Side-chain swaps in a nanobody against a Roadblock/LAMTOR2 domain-containing protein

The target, a Roadblock/LAMTOR2 domain-containing protein from Nitrosarchaeum sp., was represented by this sequence: MISYDEICEVLLRVDPSIRYVGILDGEKITFRKRTGLYSLLNTSENVKSATHALMRWQSRRVFAAKFGMPLYAMAEYKLIKRVTMQLKGNVILLVSMDKDAPHDKIIKKLLKIKEKLSTDT

The starting binder was a 126-residue nanobody (VHH): QVQLVESGGGPVEAGGSLRLSCAASGRTSDISAMAWFRQAPGKEREFLSVLLPEFDLISIADSVKGRFTMSRDPAKITVYLQMNGLKPEDTAVYYCAALNDNPFRGLFNPSRYDDWGQGTQVTVSS

This is the structural model for those sequences.
């Protein structure tokens, strides 16, 4: 499989409205952001945000026996939209996008790419 | 089983532009990625750009971002590399390559690509 850095680079290109792609694995965040974009969060805030996303994801998995495994979660803020997906185990994908982003179209593409990422040789 | 033919190379002056084309034929339905690489004299092949047709997704190497763009003909498996602001250090043989397996096993690694074109020479003079 390609590296987390390469995954972030690919996913950043899914749509021009994507601002940031991050992968949290344990305590480490691998990320790429849109060129020329001023970051809304500093490093400490990014780690905190990613950790909270993982905690919320774990909570959603509790009902997997009833609802099936969660596919994605989205929060829509006035300034941005944020999408969370599980890549594998406790590895979390975070994608932020412009407030006017076509999030349904983007999420559909992200889910299709995720399926290919989970296919072993 | 995929044949790739590059065209559009040649000599060009610094600051100029070229548009390379790569036409695919044969078993093109299996293509999961088409990419541009280049090889300058005495150097290894360098990744430039890739198209993933299934996802309508193009990624471009940071080293040429802003100067090079990749595109495709929506009616057929033909990809293009538009190169603007050319510099002498862009002098290389430019290759088109195709991958017919899961592209996420090595999308940026030339050794993972199954089929290659013959290459087209780009020579940028000062």
């Amino acid at each position: 499989m390609i590296s987390y850095d390469e995954i972030c680079e690919v996913l950043l290109r899914v749509d021009p409205s994507i601002r940031y792609v991050g992968i949290l694995d344990g305590e480490k965040i691998t990320f790429r952001k849109r060129t020329g974009l001023y970051s809304l969060l500093n490093t400490s805030e990014n780690v905190k945000s990613a950790t909270h996303a993982l905690m919320r994801w774990q909570s959603r998995r509790v009902f997997a026996a009833k609802f099936g495994m969660p596919l994605y979660a989205m929060a829509e803020y006035k300034l941005i939209k944020r999408v969370t997906m599980q890549l594998k185990g406790n590895v979390i994908l975070l994608v932020s996008m412009d407030k006017d982003a076509p999030h349904d179209k983007i999420i559909k593409k992200l889910l299709k790419i995720k399926e290919k990422l989970s296919t072993d040789t | 089983q995929v044949q790739l033919v590059e065209s559009g190379g040649g000599p060009v002056e610094a600051g100029g532009s070229l548009r390379l084309s790569c036409a695919a034929s044969g078993r093109t339905s299996d293509i999961s990625a088409m990419a541009w690489f280049r090889q300058a004299p005495g150097k290894e092949r360098e990744f430039l750009s890739v198209l993933l047709p299934e996802f309508d997704l193009i990624s471009i190497a940071d080293s040429v971002k802003g100067r090079f763009t990749m595109s495709r003909d929506p009616a057929k498996i033909t990809v293009y590399l538009q190169m603007n602001g050319l510099k002498p250090e862009d002098t290389a043989v430019y290759y088109c390559a195709a991958l017919n397996d899961n592209p996420f096993r090595g999308l940026f690694n030339p050794s993972r690509y199954d089929d290659w074109g013959q290459g087209t020479q780009v020579t940028v003079s000062s």

The site comprised a helix near the target's N-terminus (Glu6, Glu9, Val10, Arg13, Val14), a helix near its C-terminus (Ile113, Lys116, Leu117), and the ends of the chain. Residues are numbered sequentially, without an antibody numbering scheme. None of the binders was made or assayed, so every structure and binding effect described here is a prediction.

At the start, the binder's CDR2 loop laid Phe55 and Leu57 against these helices, while Glu54 formed a salt bridge with target Lys116. From CDR3, Phe104 rested on the C-terminal helix, Asn102 hydrogen-bonded to the backbone of target Lys116, and Phe108 covered target Ile2, Glu6 and Val10. Each trial made one swap in the parent sequence, meaning the best design up to that point, and was judged against it.

1. L107I, in CDR3, weakened predicted binding. Leucine had grazed target Ile2 and Val10, whereas isoleucine grazed only Val10. Binder Phe55 and Phe104 gained some packing, but the hydrogen bonds from Phe55's backbone to target Lys109 and from Asn102 to the target's Lys116 backbone disappeared. Branching closer to the main chain may have disturbed the loop. Leu107 was retained.

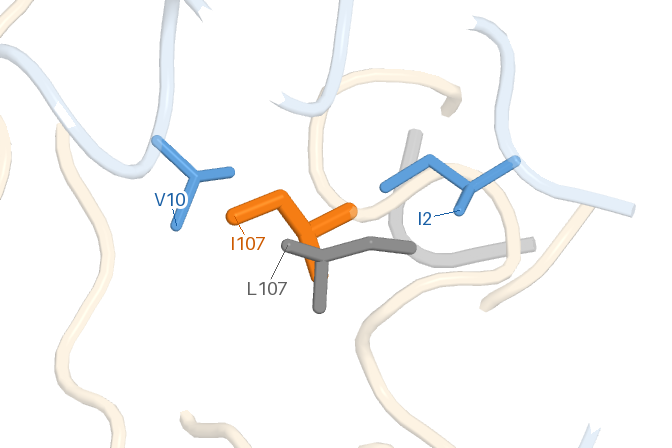
L107I beside target Ile2 and Val10, with the old side chain in gray, the new one in orange and target residues in blue. These views use one predicted model apiece and draw its polar contacts as dashes; the text goes by what most predictions agree on, which may be fewer bonds.

2. I58L, in CDR2, was expected to hurt binding. Both side chains only brushed target Arg13. Elsewhere, binder Phe55, Ser59 and Phe104 picked up contacts, but Phe104 lost its backbone-to-backbone hydrogen bond with target Ile2. The cost therefore seemed indirect, and the parent sequence kept Ile58.

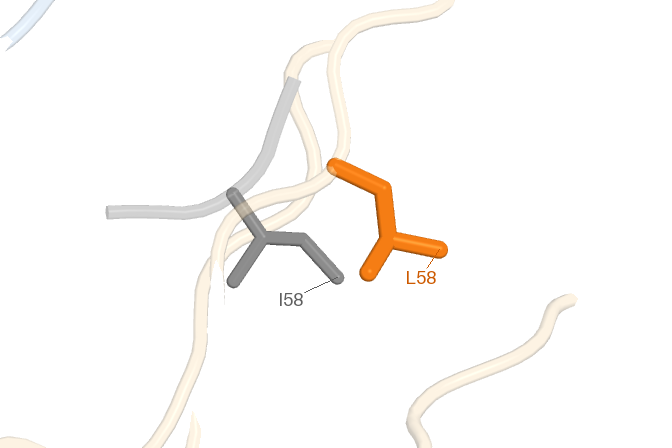
I58L, with no target residue near enough to be drawn.

3. F55Y, in CDR2, was predicted to diminish binding sharply. Phenylalanine had lain against target Lys112 and Ile113, with its backbone hydrogen-bonded to Lys109. The tyrosine variant could not be placed reliably, leaving no new contacts to interpret. Its hydroxyl may have been too bulky or too polar for this spot, and the swap was dropped.

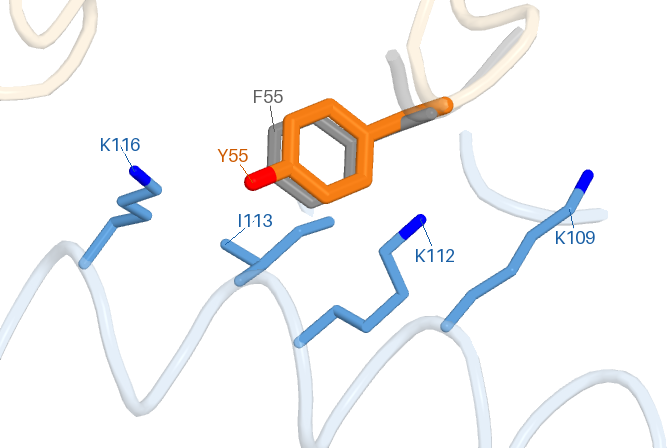
F55Y with target Lys109, Lys112, Ile113 and Lys116.

4. With I58Y, predicted binding was far weaker. Isoleucine had hardly reached target Arg13, yet the tyrosine variant yielded no dependable binding geometry. Contacts did not explain so large an effect. Since leucine had also fared poorly, Ile58 may have supported the shape of CDR2, and it stayed.

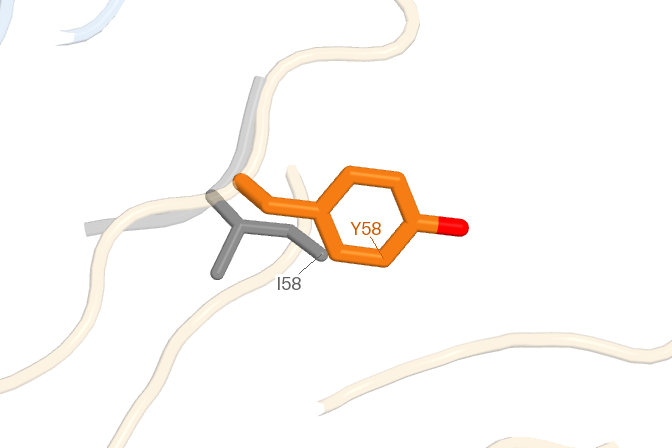
I58Y, shown without target residues because none lies close enough.

5. L57W, in CDR2, was predicted to boost binding. Leucine had contacted target Val10, Arg13 and Val14. Tryptophan spread across Glu6, Glu9, Val10 and Arg13 and hydrogen-bonded to Glu9, as suits a broad ring system carrying an NH donor.

The binder also shifted on the target. Phe55 left target Lys109 and Lys112 for Val10 and Val14, the backbone of binder Asp56 gained a hydrogen bond to Arg13, and the salt bridge from binder Glu54 to Lys116 broke. The benefit probably reflected this whole rearrangement, and the variant became the parent sequence.

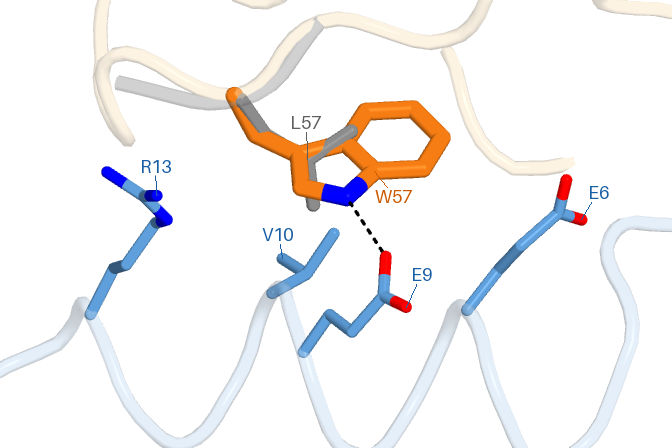
L57W with target Glu6, Glu9, Val10 and Arg13, the old binder superimposed on the new pose.

6. W57H was expected to hurt binding severely. No trustworthy complex emerged to compare with tryptophan's coverage of the target's N-terminal helix. Histidine can also donate a hydrogen bond, but its smaller, more polar ring presumably could not span the surface from Glu6 to Arg13. Trp57 remained.

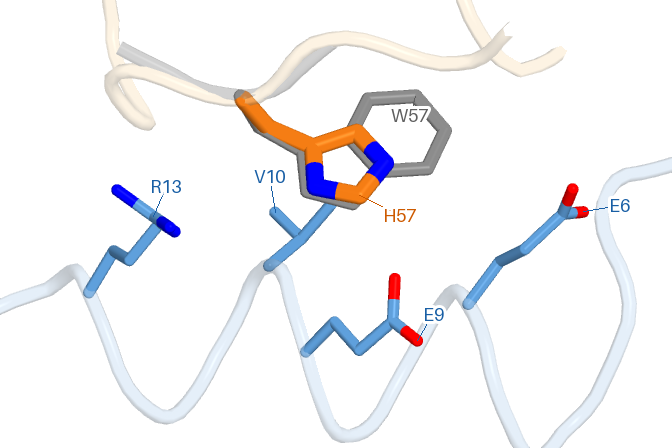
W57H with target Glu6, Glu9, Val10 and Arg13, the variant superimposed on the earlier design's pose.

7. G106L, in CDR3, left predicted binding about the same. Glycine and leucine alike made only glancing contact with target Met1, so the added hydrophobic bulk apparently found little to cover. The swap was not carried forward.

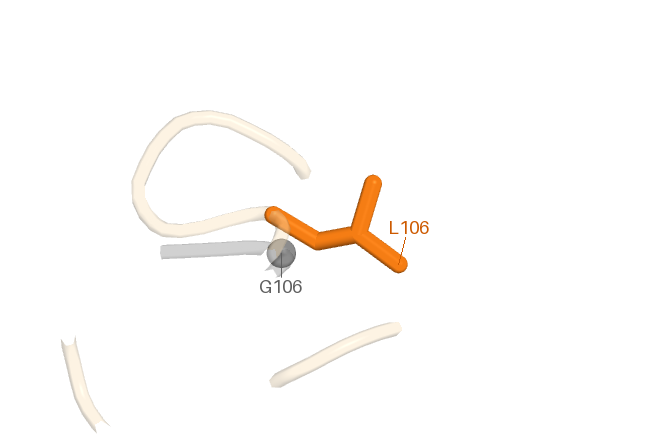
G106L, with no target residue within drawing distance.

8. N102D, in CDR3, made predicted binding much weaker. Asparagine had leaned against target Lys116 and hydrogen-bonded to its backbone, while the aspartate variant had no well-defined pose. A negative charge near lysine might seem attractive, but aspartate lacks the amide NH₂ that could donate to a backbone carbonyl. That loss was a plausible cause, and Asn102 was kept.

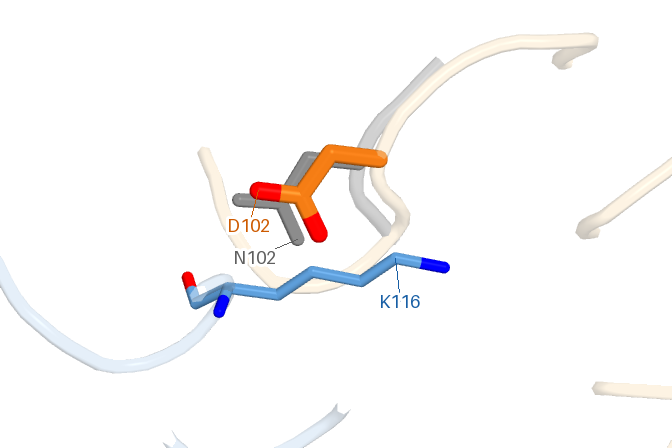
N102D with target Lys116, the variant overlaid on the earlier design's pose.

9. W57Y was predicted to diminish binding. Tyrosine preserved the hydrogen bond to target Glu9 and the packing against Glu9, Val10 and Arg13, but no longer covered Glu6. Binder Leu107 and Phe108 also lost their packing with target Ile2. Together with the histidine and leucine results, this suggested that the position rewarded tryptophan's breadth as well as its donor. The parent sequence was unchanged.

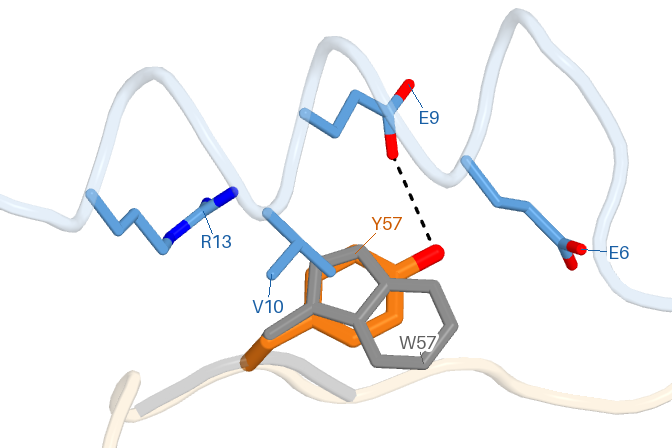
W57Y with target Glu6, Glu9, Val10 and Arg13.

10. F108H, in CDR3, was expected to help binding. Phenylalanine had by then been resting against target Ile2 alone, and histidine gave that up for a faint contact with Glu6. A more polar ring may have suited the acidic neighborhood, although the contacts offered no clear explanation. His108 joined Trp57 in the parent sequence.

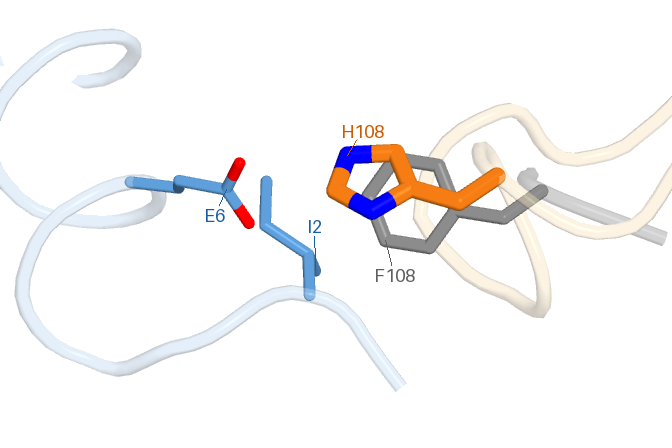
F108H with target Ile2 and Glu6.

11. F104I, in CDR3, greatly weakened predicted binding. Phenylalanine had nestled among target Ile2, Val10, Ile113, Lys116 and Leu117, bridging both helices, while its backbone hydrogen-bonded to that of Ile2. With isoleucine, the complex could not be modelled with confidence. A shorter, branched side chain probably failed to fill the space occupied by the flat ring, so hydrophobicity alone seemed insufficient. Phe104 stayed.

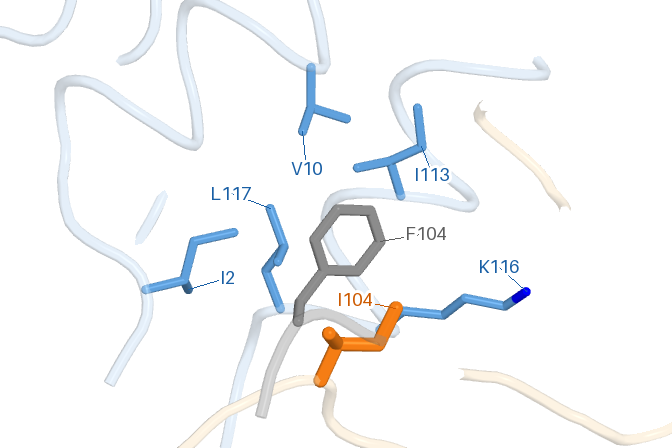
F104I among target Ile2, Val10, Ile113, Lys116 and Leu117.

12. D56E, in CDR2, made no appreciable difference to predicted binding. Aspartate had engaged target Arg13 through a backbone hydrogen bond and a salt bridge, and the longer glutamate kept only the backbone bond. The charge pair evidently added little, as is common where water competes for it. Asp56 was retained.

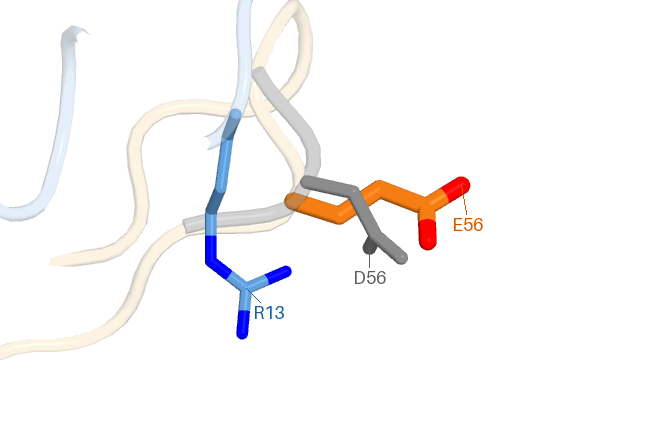
D56E beside target Arg13.

13. Under F55M, predicted binding became far weaker. In the shifted pose, phenylalanine had joined target Val10 and Val14 on one helix to Ile113 on the other. Methionine kept both valines and the backbone hydrogen bond to Arg13, and added packing against Arg13, but lost Ile113. The flexible chain seemed a poor substitute for a ring spanning the helices, and it was discarded.

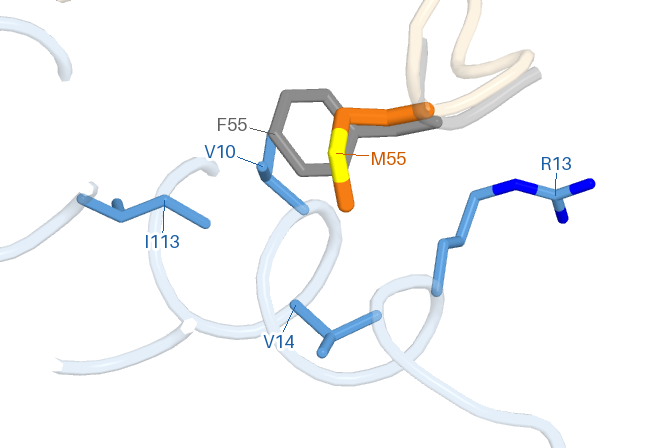
F55M with target Val10, Arg13, Val14 and Ile113.

14. R105K, in CDR3, had a roughly neutral effect on predicted binding. Arginine had lain along the target's C-terminal tail, forming a salt bridge with Asp120 and a hydrogen bond with Thr121. Lysine merely skimmed Thr119 and Asp120. Chain ends are often mobile, which may explain why these interactions counted for so little. The parent sequence kept Arg105.

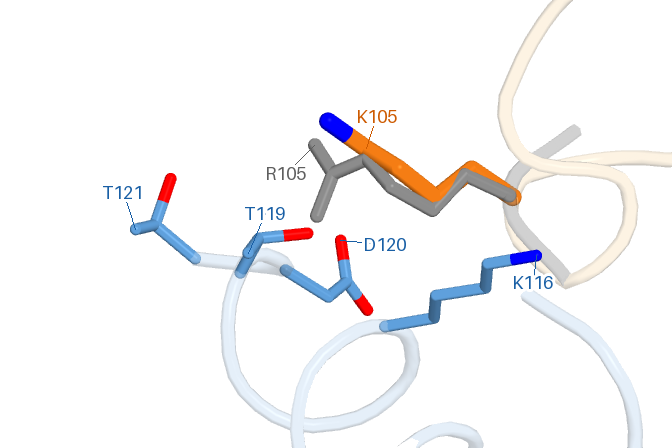
R105K with target Lys116, Thr119, Asp120 and Thr121.

15. S59R, in CDR2, strengthened predicted binding. Serine had scarcely reached target Glu6, whereas the long, positively charged arginine formed a salt bridge with it. No other contact changes accompanied the swap, making this pairing on the acidic part of the helix the likely source of the gain. Arg59 entered the parent sequence alongside Trp57 and His108.

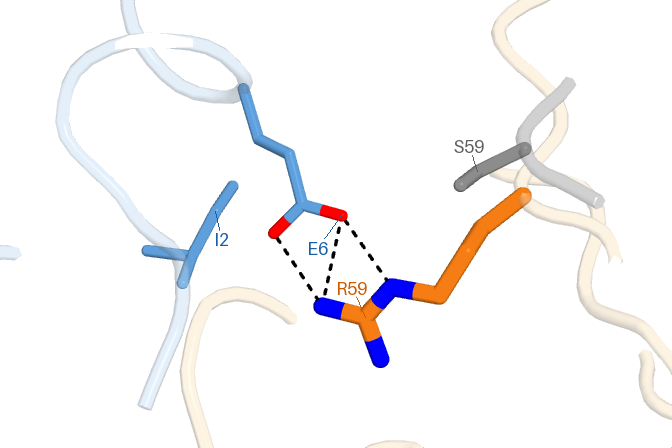
S59R with target Ile2 and Glu6.

16. F104Y was predicted to diminish binding drastically. Phenylalanine had still occupied the hollow lined by target Ile2, Val10, Ile113, Lys116 and Leu117, and the tyrosine variant gave no reliable arrangement. Its hydroxyl may have been crowded or buried without a partner. With isoleucine also disfavored, the hollow appeared selective for both shape and nonpolar character. Phe104 was kept.

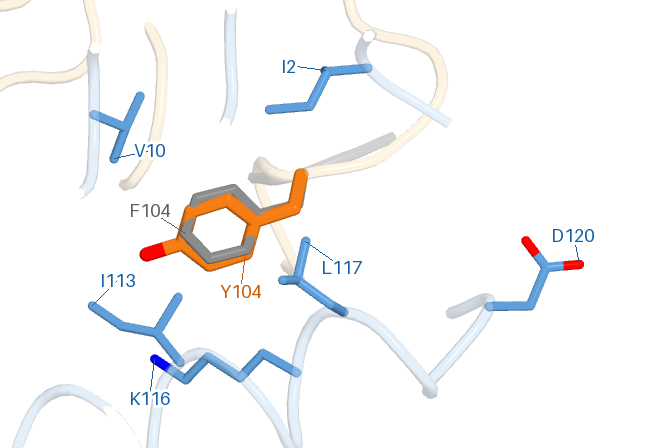
F104Y with target Ile2, Val10, Ile113, Lys116, Leu117 and Asp120.

17. F55Q was expected to hurt binding badly. Glutamine held on to target Val10 but lost phenylalanine's contacts with Val14 and Ile113, and binder Arg105 lost its packing against target Thr121. A polar amide was presumably ill suited to this hydrophobic patch, and the swap was set aside.

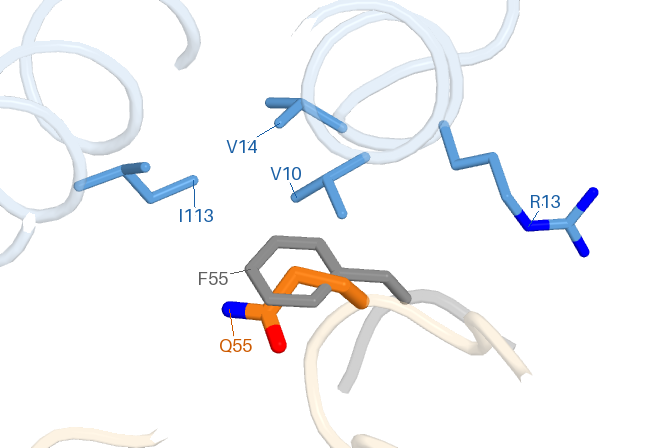
F55Q with target Val10, Arg13, Val14 and Ile113.

18. F55L also left predicted binding much weaker. Leucine was nonpolar, but it contacted only target Val14, giving up Val10 and Ile113. Like methionine and glutamine, it failed to reach the C-terminal helix. Tyrosine had been disfavored too, albeit in the earlier pose, suggesting that the position needed a ring's reach without an added hydroxyl. Phe55 remained.

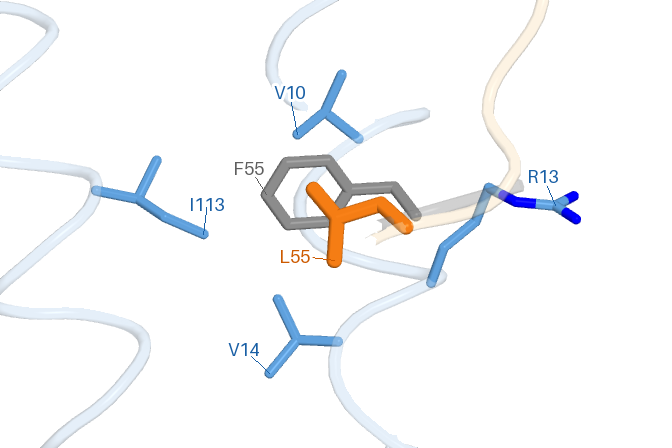
F55L with target Val10, Arg13, Val14 and Ile113.

The best design overall came from trial 15 and carried L57W, S59R and F108H. Its interface was modelled with confidence, and its predicted binding was far stronger than that of the starting nanobody.

Its sequence was: QVQLVESGGGPVEAGGSLRLSCAASGRTSDISAMAWFRQAPGKEREFLSVLLPEFDWIRIADSVKGRFTMSRDPAKITVYLQMNGLKPEDTAVYYCAALNDNPFRGLHNPSRYDDWGQGTQVTVSS

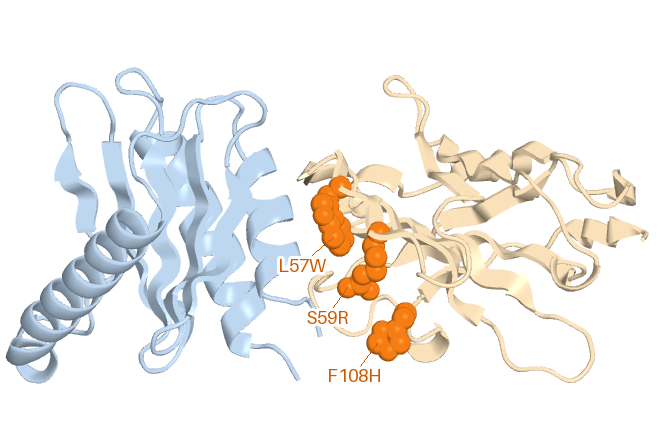
The whole final complex, with the target in pale blue, the binder in pale orange and the side chains that differ from the start as orange spheres.

Against this target, the predictions favored phenylalanine at binder positions 55 and 104, each bridging the two helices. Phe55 covered target Val10, Val14 and Ile113, while Phe104 filled the hollow among Ile2, Val10, Ile113, Lys116 and Leu117. Along the N-terminal helix, they favored tryptophan at 57 for broad coverage and a hydrogen bond to Glu9, and arginine at 59 to pair with Glu6. Position 102 preferred asparagine's neutral amide beside the target's Lys116 backbone, and 108 preferred histidine to phenylalanine for reasons that remained unclear.

Conservative swaps at 56 and 105, and added bulk at 106, mattered little. The changes to avoid, by these predictions, were tyrosine or nonaromatic side chains at 55 and 104, smaller side chains at 57, and aspartate at 102. Ile58 and Leu107 were also better left alone, even though they made little direct contact with the target.